Nanobody design against a bacterial putative endonuclease

The binder covers a surface of the target, a bacterial putative endonuclease, where β-strands lie beside a C-terminal helix rich in aromatic residues. The strands offer backbone groups for hydrogen bonding among isoleucine, threonine and tyrosine side chains, while the helix and its tail present phenylalanine and tyrosine rings.

Target sequence: MNATFYILYSNDADKYYIGHTTEPIKERLRKHLSNHDGFTAKYKDWTIIYTEEYATKELAYQRERQVKAWKSRKKIARFFFYF

Starting nanobody (VHH) sequence: QVQLQESGGGLVQAGGSLRLSCAASGGISDLYAIAWFRQAPGKAREFAAGIVVGPNLIDYEDSVKGRFTISRDNAKNTMYLQMNSLKPEDTAVYYCAAGKNPSGFRLYRAESYDYWGKGTQVTVSS

Backbone model:
């Protein structure tokens, strides 16, 4: 079962969103932009700025927790631009 | 497929300016990232400036920051690199590059880019 770790960015919110999914990433993005009460549904300009593929959902979720633990937008930006 | 064509290179004295252009077939708005890389004689190709297109996030290699400005005109499908205060160390072949895939993408890594122009020579004399 393949899974995707992903990062979205919104210029309007000036925020990153970090998640994982076992769905196709474009379908997951569509759900973020539509009928959800969640944080990402408030803005229409979310874009996928980064993905990683994992063999299992558990590995993708582990990656999500790892990156969320940084609690630093500066660290997130440096990781995805420099590494 | 995307085809990239650079122009605007040439010979310039130190302290001078040049503006490079990169014309992209197929539209810049559909790209994930666009960038300028440069390769000095006998050296590896290195990142100079780039844009993650969707969020319009821009970054520069440290040695050009404050001197170079990357920009784009989506209507003309063209990316630009304005190079000011040029130094002999800026002498290189300059390549435009484009990537369509966010998977594992690293802005500074040439291996992340799918499409490359043929390059344009910039020579800065002292």
């Amino acid at each position: 079962m393949n899974a995707t770790f992903y990062i979205l960015y919104s210029n309007d919110a000036d925020k990153y969103y970090i998640g994982h999914t076992t769905e196709p990433i474009k379908e997951r993005l569509r759900k973020h932009l539509s009928n959800h009460d969640g944080f990402t549904a408030k803005y229409k300009d979310w874009t996928i700025i980064y993905t990683e593929e994992y063999a299992t959902k558990e590995l993708a979720y582990q990656r999500e927790r790892q990156v969320k633990a940084w609690k630093s937008r500066k660290k997130i930006a440096r990781f995805f631009f420099y590494f | 497929q995307v085809q990239l064509q650079e122009s605007g290179g040439g010979l310039v004295q130190a302290g001078g300016s040049l503006r490079l252009s990169c014309a992209a077939s197929g539209g810049i708005s559909d790209l994930y990232a666009i960038a300028w890389f440069r390769q000095a004689p006998g050296k590896a190709r290195e990142f100079a400036a780039g844009i993650v297109v969707g969020p319009n996030l821009i970054d520069y290699e440290d040695s050009v920051k404050g001197r170079f400005t990357i920009s784009r005109d989506n209507a003309k499908n063209t990316m630009y690199l304005q190079m000011n205060s040029l130094k002999p160390e800026d002498t290189a072949v300059y390549y435009c590059a484009a990537g369509k895939n966010p998977s594992g993408f690293r802005l500074y890594r040439a291996e992340s880019y799918d499409y490359w122009g043929k390059g344009t020579q910039v020579t800065v004399s002292s």

All structures and outcomes here are computed, not measured. Numbering is sequential along each chain and follows no antibody scheme.

At the start, the binder's CDR1 meets target Ile49, and CDR2 reaches from target Tyr9 and Asn11 to Phe81 and Tyr82. CDR3 hydrogen bonds to the strand at target Thr51, then runs along the aromatic end of the chain. Every change is made in the binder and compared with the working design, the best one so far.

1. Proline 55 to tyrosine in CDR2 comes with leucine 107 to valine in CDR3. Pro55 rests on target Tyr9 and Ile49, with a backbone hydrogen bond to Asn11, and Leu107 lies against target Phe81. The double change is predicted to compromise affinity. The variant has no reliable placement on the target, so neither change can be singled out, and the starting design stays.

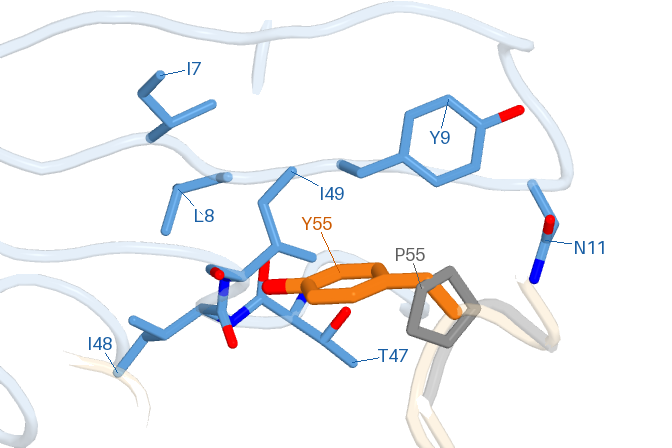
Proline 55 to tyrosine, laid onto the earlier pose near target Tyr9, Asn11 and Ile49, with the old side chain gray, the new one orange and target residues blue. Dashes in these pictures mark polar contacts in a single prediction; the text goes by what most predictions agree on, which may be fewer bonds.

2. This trial changes proline 55 to lysine and arginine 109 to serine. Pro55 covers target Tyr9 and Ile49, while Arg109 in CDR3 hydrogen bonds to the backbone of target Phe83. Relative to the working design, the pair is expected to bind worse, and it is dropped. Its bound position is uncertain. Losing either the rigid proline or a positive charge near the target's C-terminus could be responsible.

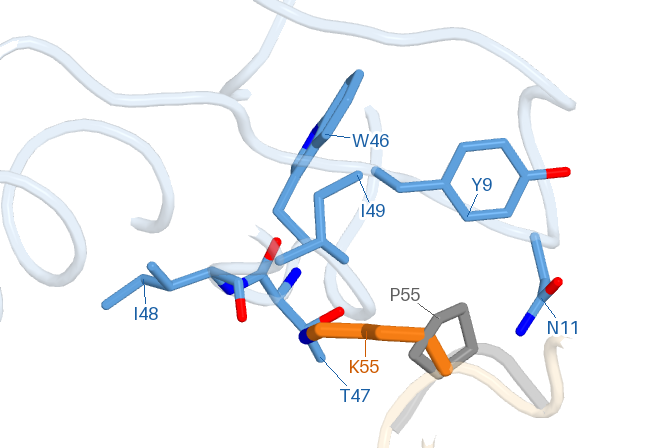
Proline 55 to lysine, laid onto the earlier pose beside target Tyr9, Asn11, Thr47 and Ile49.

3. The changes are tyrosine 108 to tryptophan and arginine 109 to glutamine. Tyr108 pairs its backbone with that of target Phe81 and leans on Tyr82, and Arg109 bonds to the backbone of target Phe83. Together they leave the modelled hold on the target looser and are not kept. No dependable pose emerges to show whether the bigger ring or the lost charge matters more.

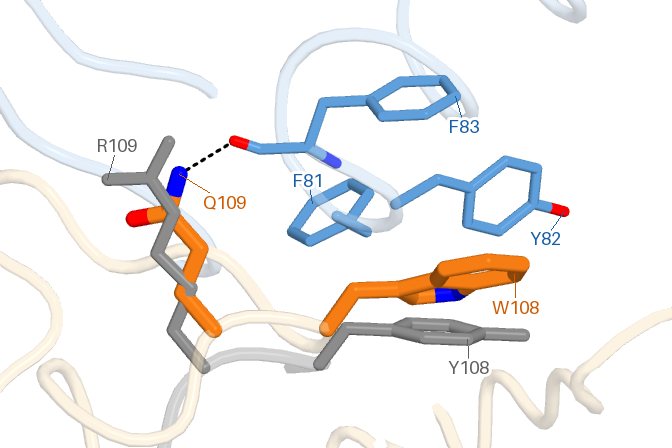
Tyrosine 108 to tryptophan and arginine 109 to glutamine, with target Phe81, Tyr82 and Phe83.

4. Proline 102 to glutamine is paired with leucine 107 to isoleucine. Pro102 in CDR3 touches target Ile48 and shares a backbone hydrogen bond with Thr51, while Leu107 meets target Phe81. The pair lowers predicted affinity and is set aside. The complex is poorly defined. Proline may hold the loop in shape for pairing with the strand, but its effect is not isolated.

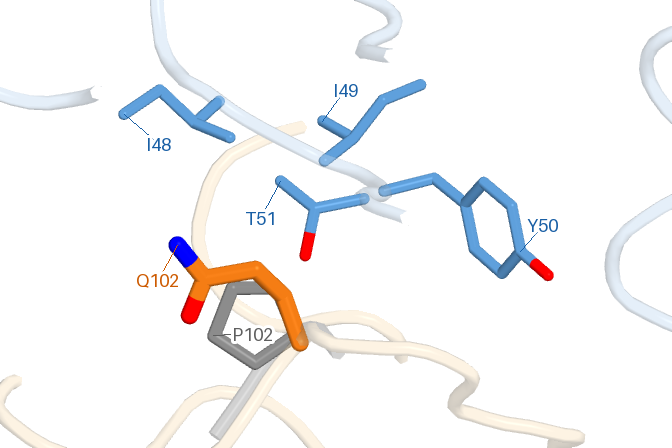
Proline 102 to glutamine beside target Ile48, Ile49, Tyr50 and Thr51.

5. The only change is phenylalanine 105 to alanine, at a CDR3 ring that just grazes target Tyr50 and Phe80. The variant is predicted to bind worse than the working design, so Phe105 stays. No trustworthy pose is found. Such light contacts hardly explain the loss, which suggests that the ring also supports the conformation of CDR3.

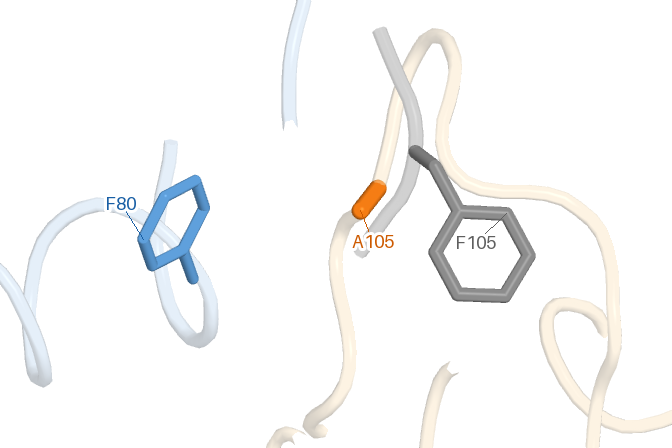
Phenylalanine 105 to alanine beside target Phe80.

6. Proline 102 to glycine accompanies leucine 107 to threonine. Pro102 sits at target Ile48 and Thr51, and Leu107 at target Phe81. The changes loosen the binder's computed hold and are discarded. The new contacts cannot be assigned. A more flexible backbone at the strand and a polar hydroxyl beside an aromatic ring are both plausible costs.

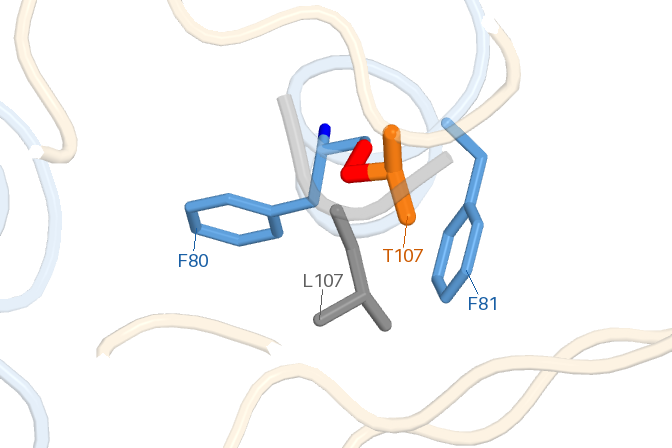
Leucine 107 to threonine beside target Phe80 and Phe81.

7. This trial changes serine 103 to threonine and leucine 107 to methionine. Ser103 hydrogen bonds through its backbone to target Thr51, and Leu107 rests on target Phe81. The pair boosts predicted affinity, and the variant becomes the working design. Thr103 bonds to target Thr51 through its side chain, Met107 stays on target Phe81 and adds a backbone bond to it, and binder Pro102 gains contact with target Tyr50. CDR3 seems to settle more closely on both strand and helix, though the credit cannot be divided.

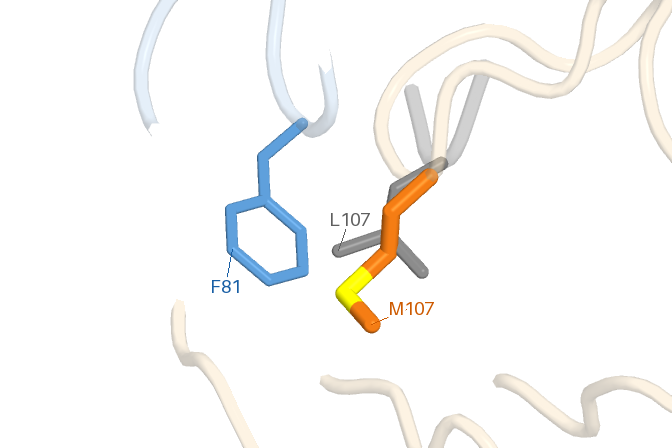
Leucine 107 to methionine beside target Phe81.

8. Tyrosine 32 to histidine in CDR1 comes with tyrosine 108 to arginine. Tyr32 lies on target Ile49 and bonds to its backbone. Tyr108 now touches both target Phe81 and Tyr82, keeping its backbone bond to Phe81. Relative to the working design, the variant is predicted to bind far better, and both changes are carried forward. His32 preserves the old contacts, as does Arg108, which adds a hydrogen bond to target Tyr82. Binder Pro102 gains packing against target Thr51, while binder Met107 loses its backbone bond to target Phe81. Arginine may suit this spot because its long chain can lie along rings while its tip donates hydrogen bonds, but the smaller ring at 32 could also contribute.

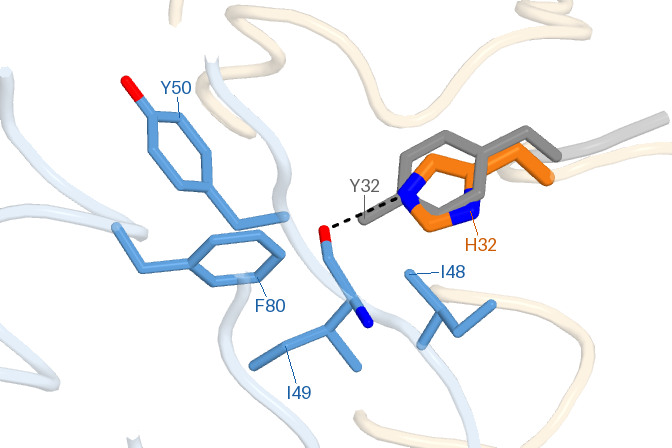
Tyrosine 32 to histidine near target Ile48, Ile49, Tyr50 and Phe80.

9. Leucine 57 to isoleucine alters a CDR2 residue that touches target Tyr9 and Phe81 in the working design. The change probably leaves the modelled hold looser, and Leu57 stays. Ile57 meets the same target residues, so the contacts do not explain the result.

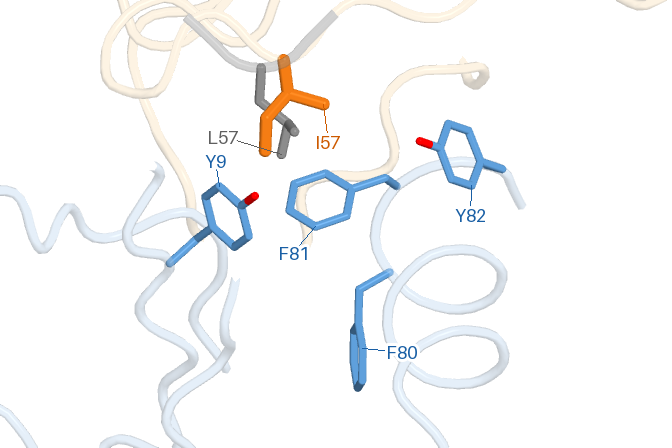
Leucine 57 to isoleucine among target Tyr9, Phe80, Phe81 and Tyr82.

10. The changes are proline 55 to glutamine and methionine 107 to lysine. Pro55 rests on target Tyr9 and Ile49. Met107 lies on target Phe81, its backbone now paired with that of target Phe80. The double change severely compromises predicted affinity and is dropped. The binder cannot be placed with confidence. A charge among the phenylalanines is a likely penalty, possibly compounded by the loss of proline.

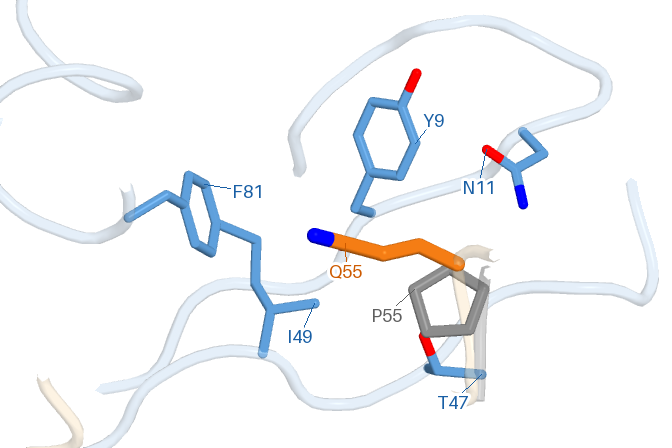
Proline 55 to glutamine near target Tyr9, Asn11, Ile49 and Phe81.

11. Proline 55 to valine is combined with arginine 108 to serine. Pro55 covers target Tyr9 and Ile49, while Arg108 lies along target Phe81 and Tyr82 and hydrogen bonds to both. The variant is expected to bind worse than the working design and is not kept. Val55 touches target Tyr9, Asn11 and Thr47, and binder Leu57 picks up target Ile49. Ser108 bonds to the backbone of target Phe81 but loses the ring packing and the bond to Tyr82. Serine looks too short for this site, although valine may share the blame.

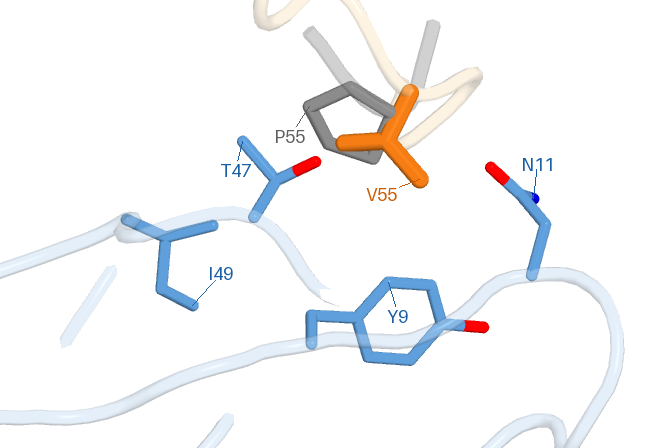
Proline 55 to valine beside target Tyr9, Asn11, Thr47 and Ile49.

12. Arginine 109 to tyrosine replaces a side chain that now rests against target Phe83. The change leaves the predicted hold looser, so Arg109 stays. Tyr109 makes no lasting contact with the target. A flexible, positive side chain may suit the end of the target chain, with its carboxylate, better than a stiff neutral ring does.

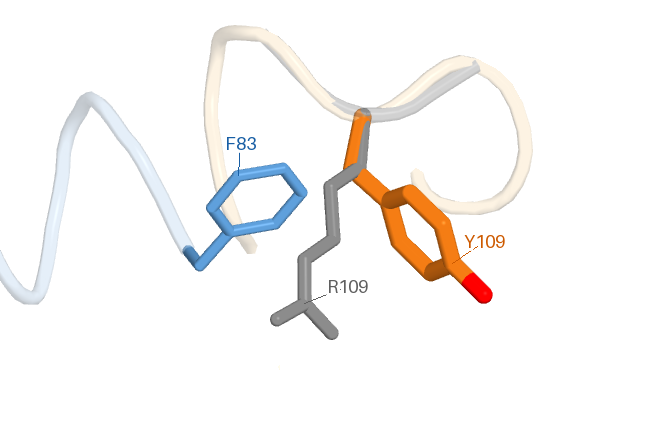
Arginine 109 to tyrosine beside target Phe83.

13. Proline 55 to histidine is made alone, at the contact with target Tyr9 and Ile49. The change probably reduces computed affinity and is not adopted. His55 touches target Tyr9, Asn11 and Thr47, hydrogen bonding to Asn11 and Thr47, and the backbone of binder Gly54 also bonds to target Asn11. However, position 55 leaves target Ile49, and binder Pro102 and Arg106 lose their packing against target Thr51 and Phe80, respectively. The added polar bonds, which must compete with water, apparently do not repay the lost packing.

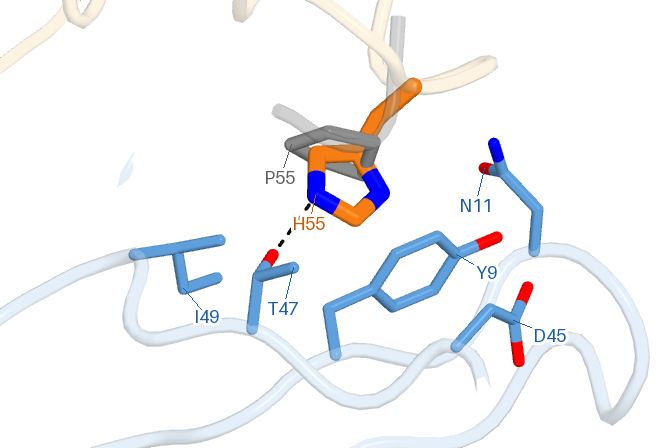
Proline 55 to histidine near target Tyr9, Asn11, Thr47 and Ile49.

14. Phenylalanine 105 to glycine removes a ring that lies against target Phe80 in the working design. The variant is predicted to bind far worse and is discarded. It has no well-defined bound position. As with alanine, the missing ring probably costs aromatic contact and loop support, and glycine may add disorder.

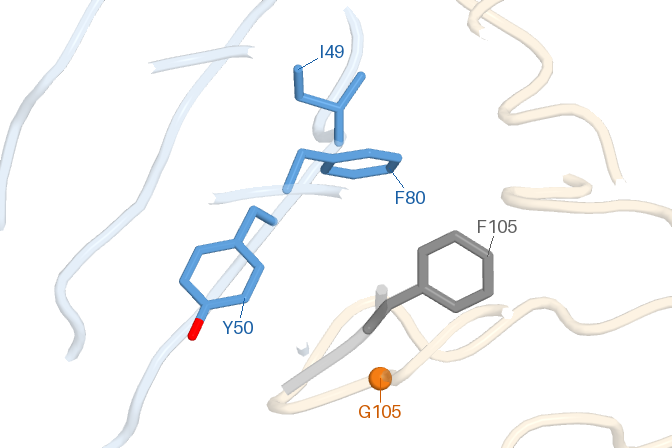
Phenylalanine 105 to glycine near target Ile49, Tyr50 and Phe80.

15. Leucine 57 to isoleucine is paired with proline 102 to glycine. Leu57 touches target Tyr9 and Phe81. Pro102 fits against target Ile48, Tyr50 and Thr51, with a backbone bond to Thr51. The pair leaves the modelled hold much looser and is dropped. No reliable pose results. Ile57 alone keeps its contacts and does less apparent harm in trial 9, so the glycine likely accounts for much of this loss, by removing both packing and backbone rigidity.

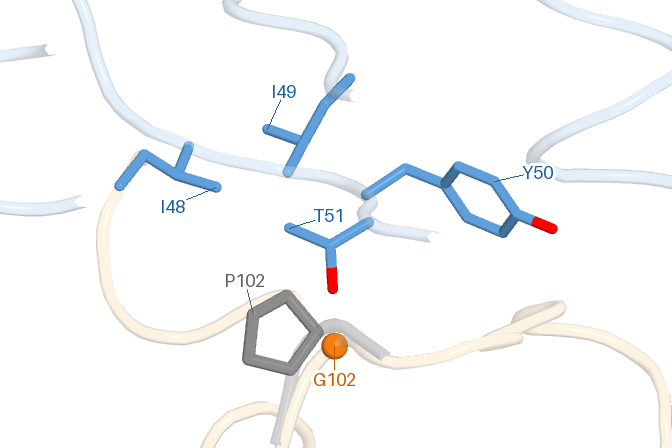
Proline 102 to glycine beside target Ile48, Ile49, Tyr50 and Thr51.

16. Methionine 107 to valine alters the residue that rests on target Phe81 and pairs with the backbone of target Phe80. The change raises predicted affinity and enters the working design. Val107 keeps the backbone bond and now touches both target Phe80 and Phe81. A compact, branched hydrophobic group may fit these rings with less loss of freedom than methionine. This hints that Tyr55 is the liability in trial 1, although the surrounding sequence differs there.

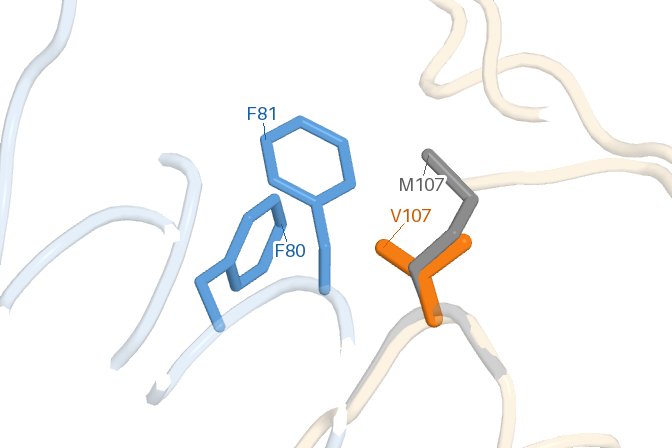
Methionine 107 to valine beside target Phe80 and Phe81.

17. Glycine 54 to lysine in CDR2 comes with phenylalanine 105 to isoleucine. Gly54 only brushes target Thr47, and Phe105 lies on target Phe80. Relative to the working design, the pair is predicted to bind far worse and is not kept. The binder shifts on the target. Lys54 meets target Tyr9, Asn11 and Thr47 and hydrogen bonds to Thr47, while Ile105 scarcely reaches target Phe80 and Phe81. Binder Pro55 gains target Tyr16 and Phe81, and binder Leu57 gains target Ala77, but binder His32 loses target Ile49 and binder Val52 loses target Phe80. The new contacts seem to come at the expense of a better register, and either change could drive the shift.

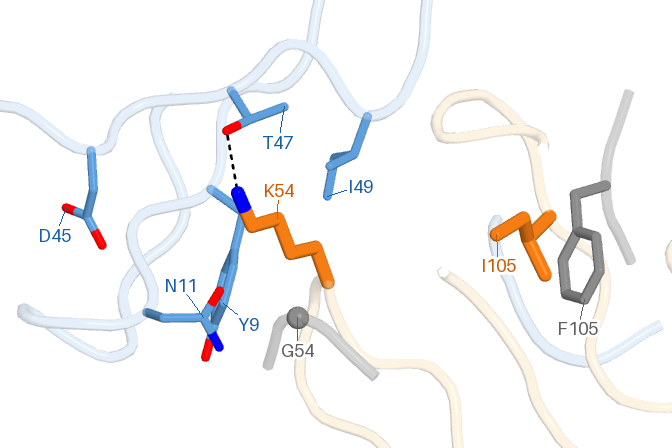
Glycine 54 to lysine and phenylalanine 105 to isoleucine, with the old binder laid onto the new pose and target Tyr9, Asn11, Thr47 and Ile49 drawn.

The best design overall comes from trial 16 and is predicted to bind far better than the start, with a confidently modelled interface. It carries tyrosine 32 to histidine, serine 103 to threonine, leucine 107 to valine and tyrosine 108 to arginine.

Final sequence: QVQLQESGGGLVQAGGSLRLSCAASGGISDLHAIAWFRQAPGKAREFAAGIVVGPNLIDYEDSVKGRFTISRDNAKNTMYLQMNSLKPEDTAVYYCAAGKNPTGFRVRRAESYDYWGKGTQVTVSS

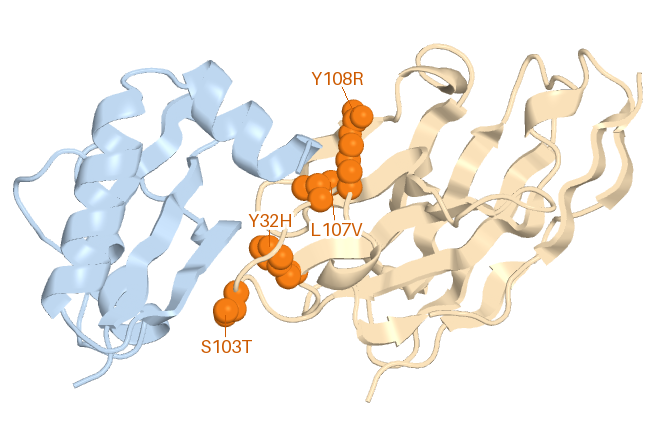
The whole final complex, with the target pale blue, the binder pale orange and the side chains that differ from the start as orange spheres.

The predictions favor a binder whose CDR3 backbone bonds to both the target's strand and its aromatic C-terminus. At the strand, they favor rigid Pro102, hydroxyl-bearing Thr103 and the backbone of Gly104 against target Thr51, with binder His32 on target Ile49. At the helix, they favor an aromatic ring at binder position 105 on target Phe80, a compact hydrophobic residue at 107 on target Phe80 and Phe81, and a long arginine at 108 along target Phe81 and Tyr82. Binder Arg106 and Arg109 cover target Phe83. Support for His32, Thr103 and Arg108 comes only from paired changes, and Gly104 and Arg106 are untested. In CDR2, nonpolar Pro55 and Leu57 appear best left on the patch formed by target Tyr9, Ile49 and Phe81.

The predictions disfavor removing the ring at binder position 105, putting tyrosine at 109 and, most likely, replacing the proline at 102. Paired changes also caution against polar or charged residues at 107, a short side chain at 108 and a long one at 54. On this surface, extra hydrogen bonds around target Asn11 and Thr47 are not expected to make up for lost packing on the strand and the aromatic rings.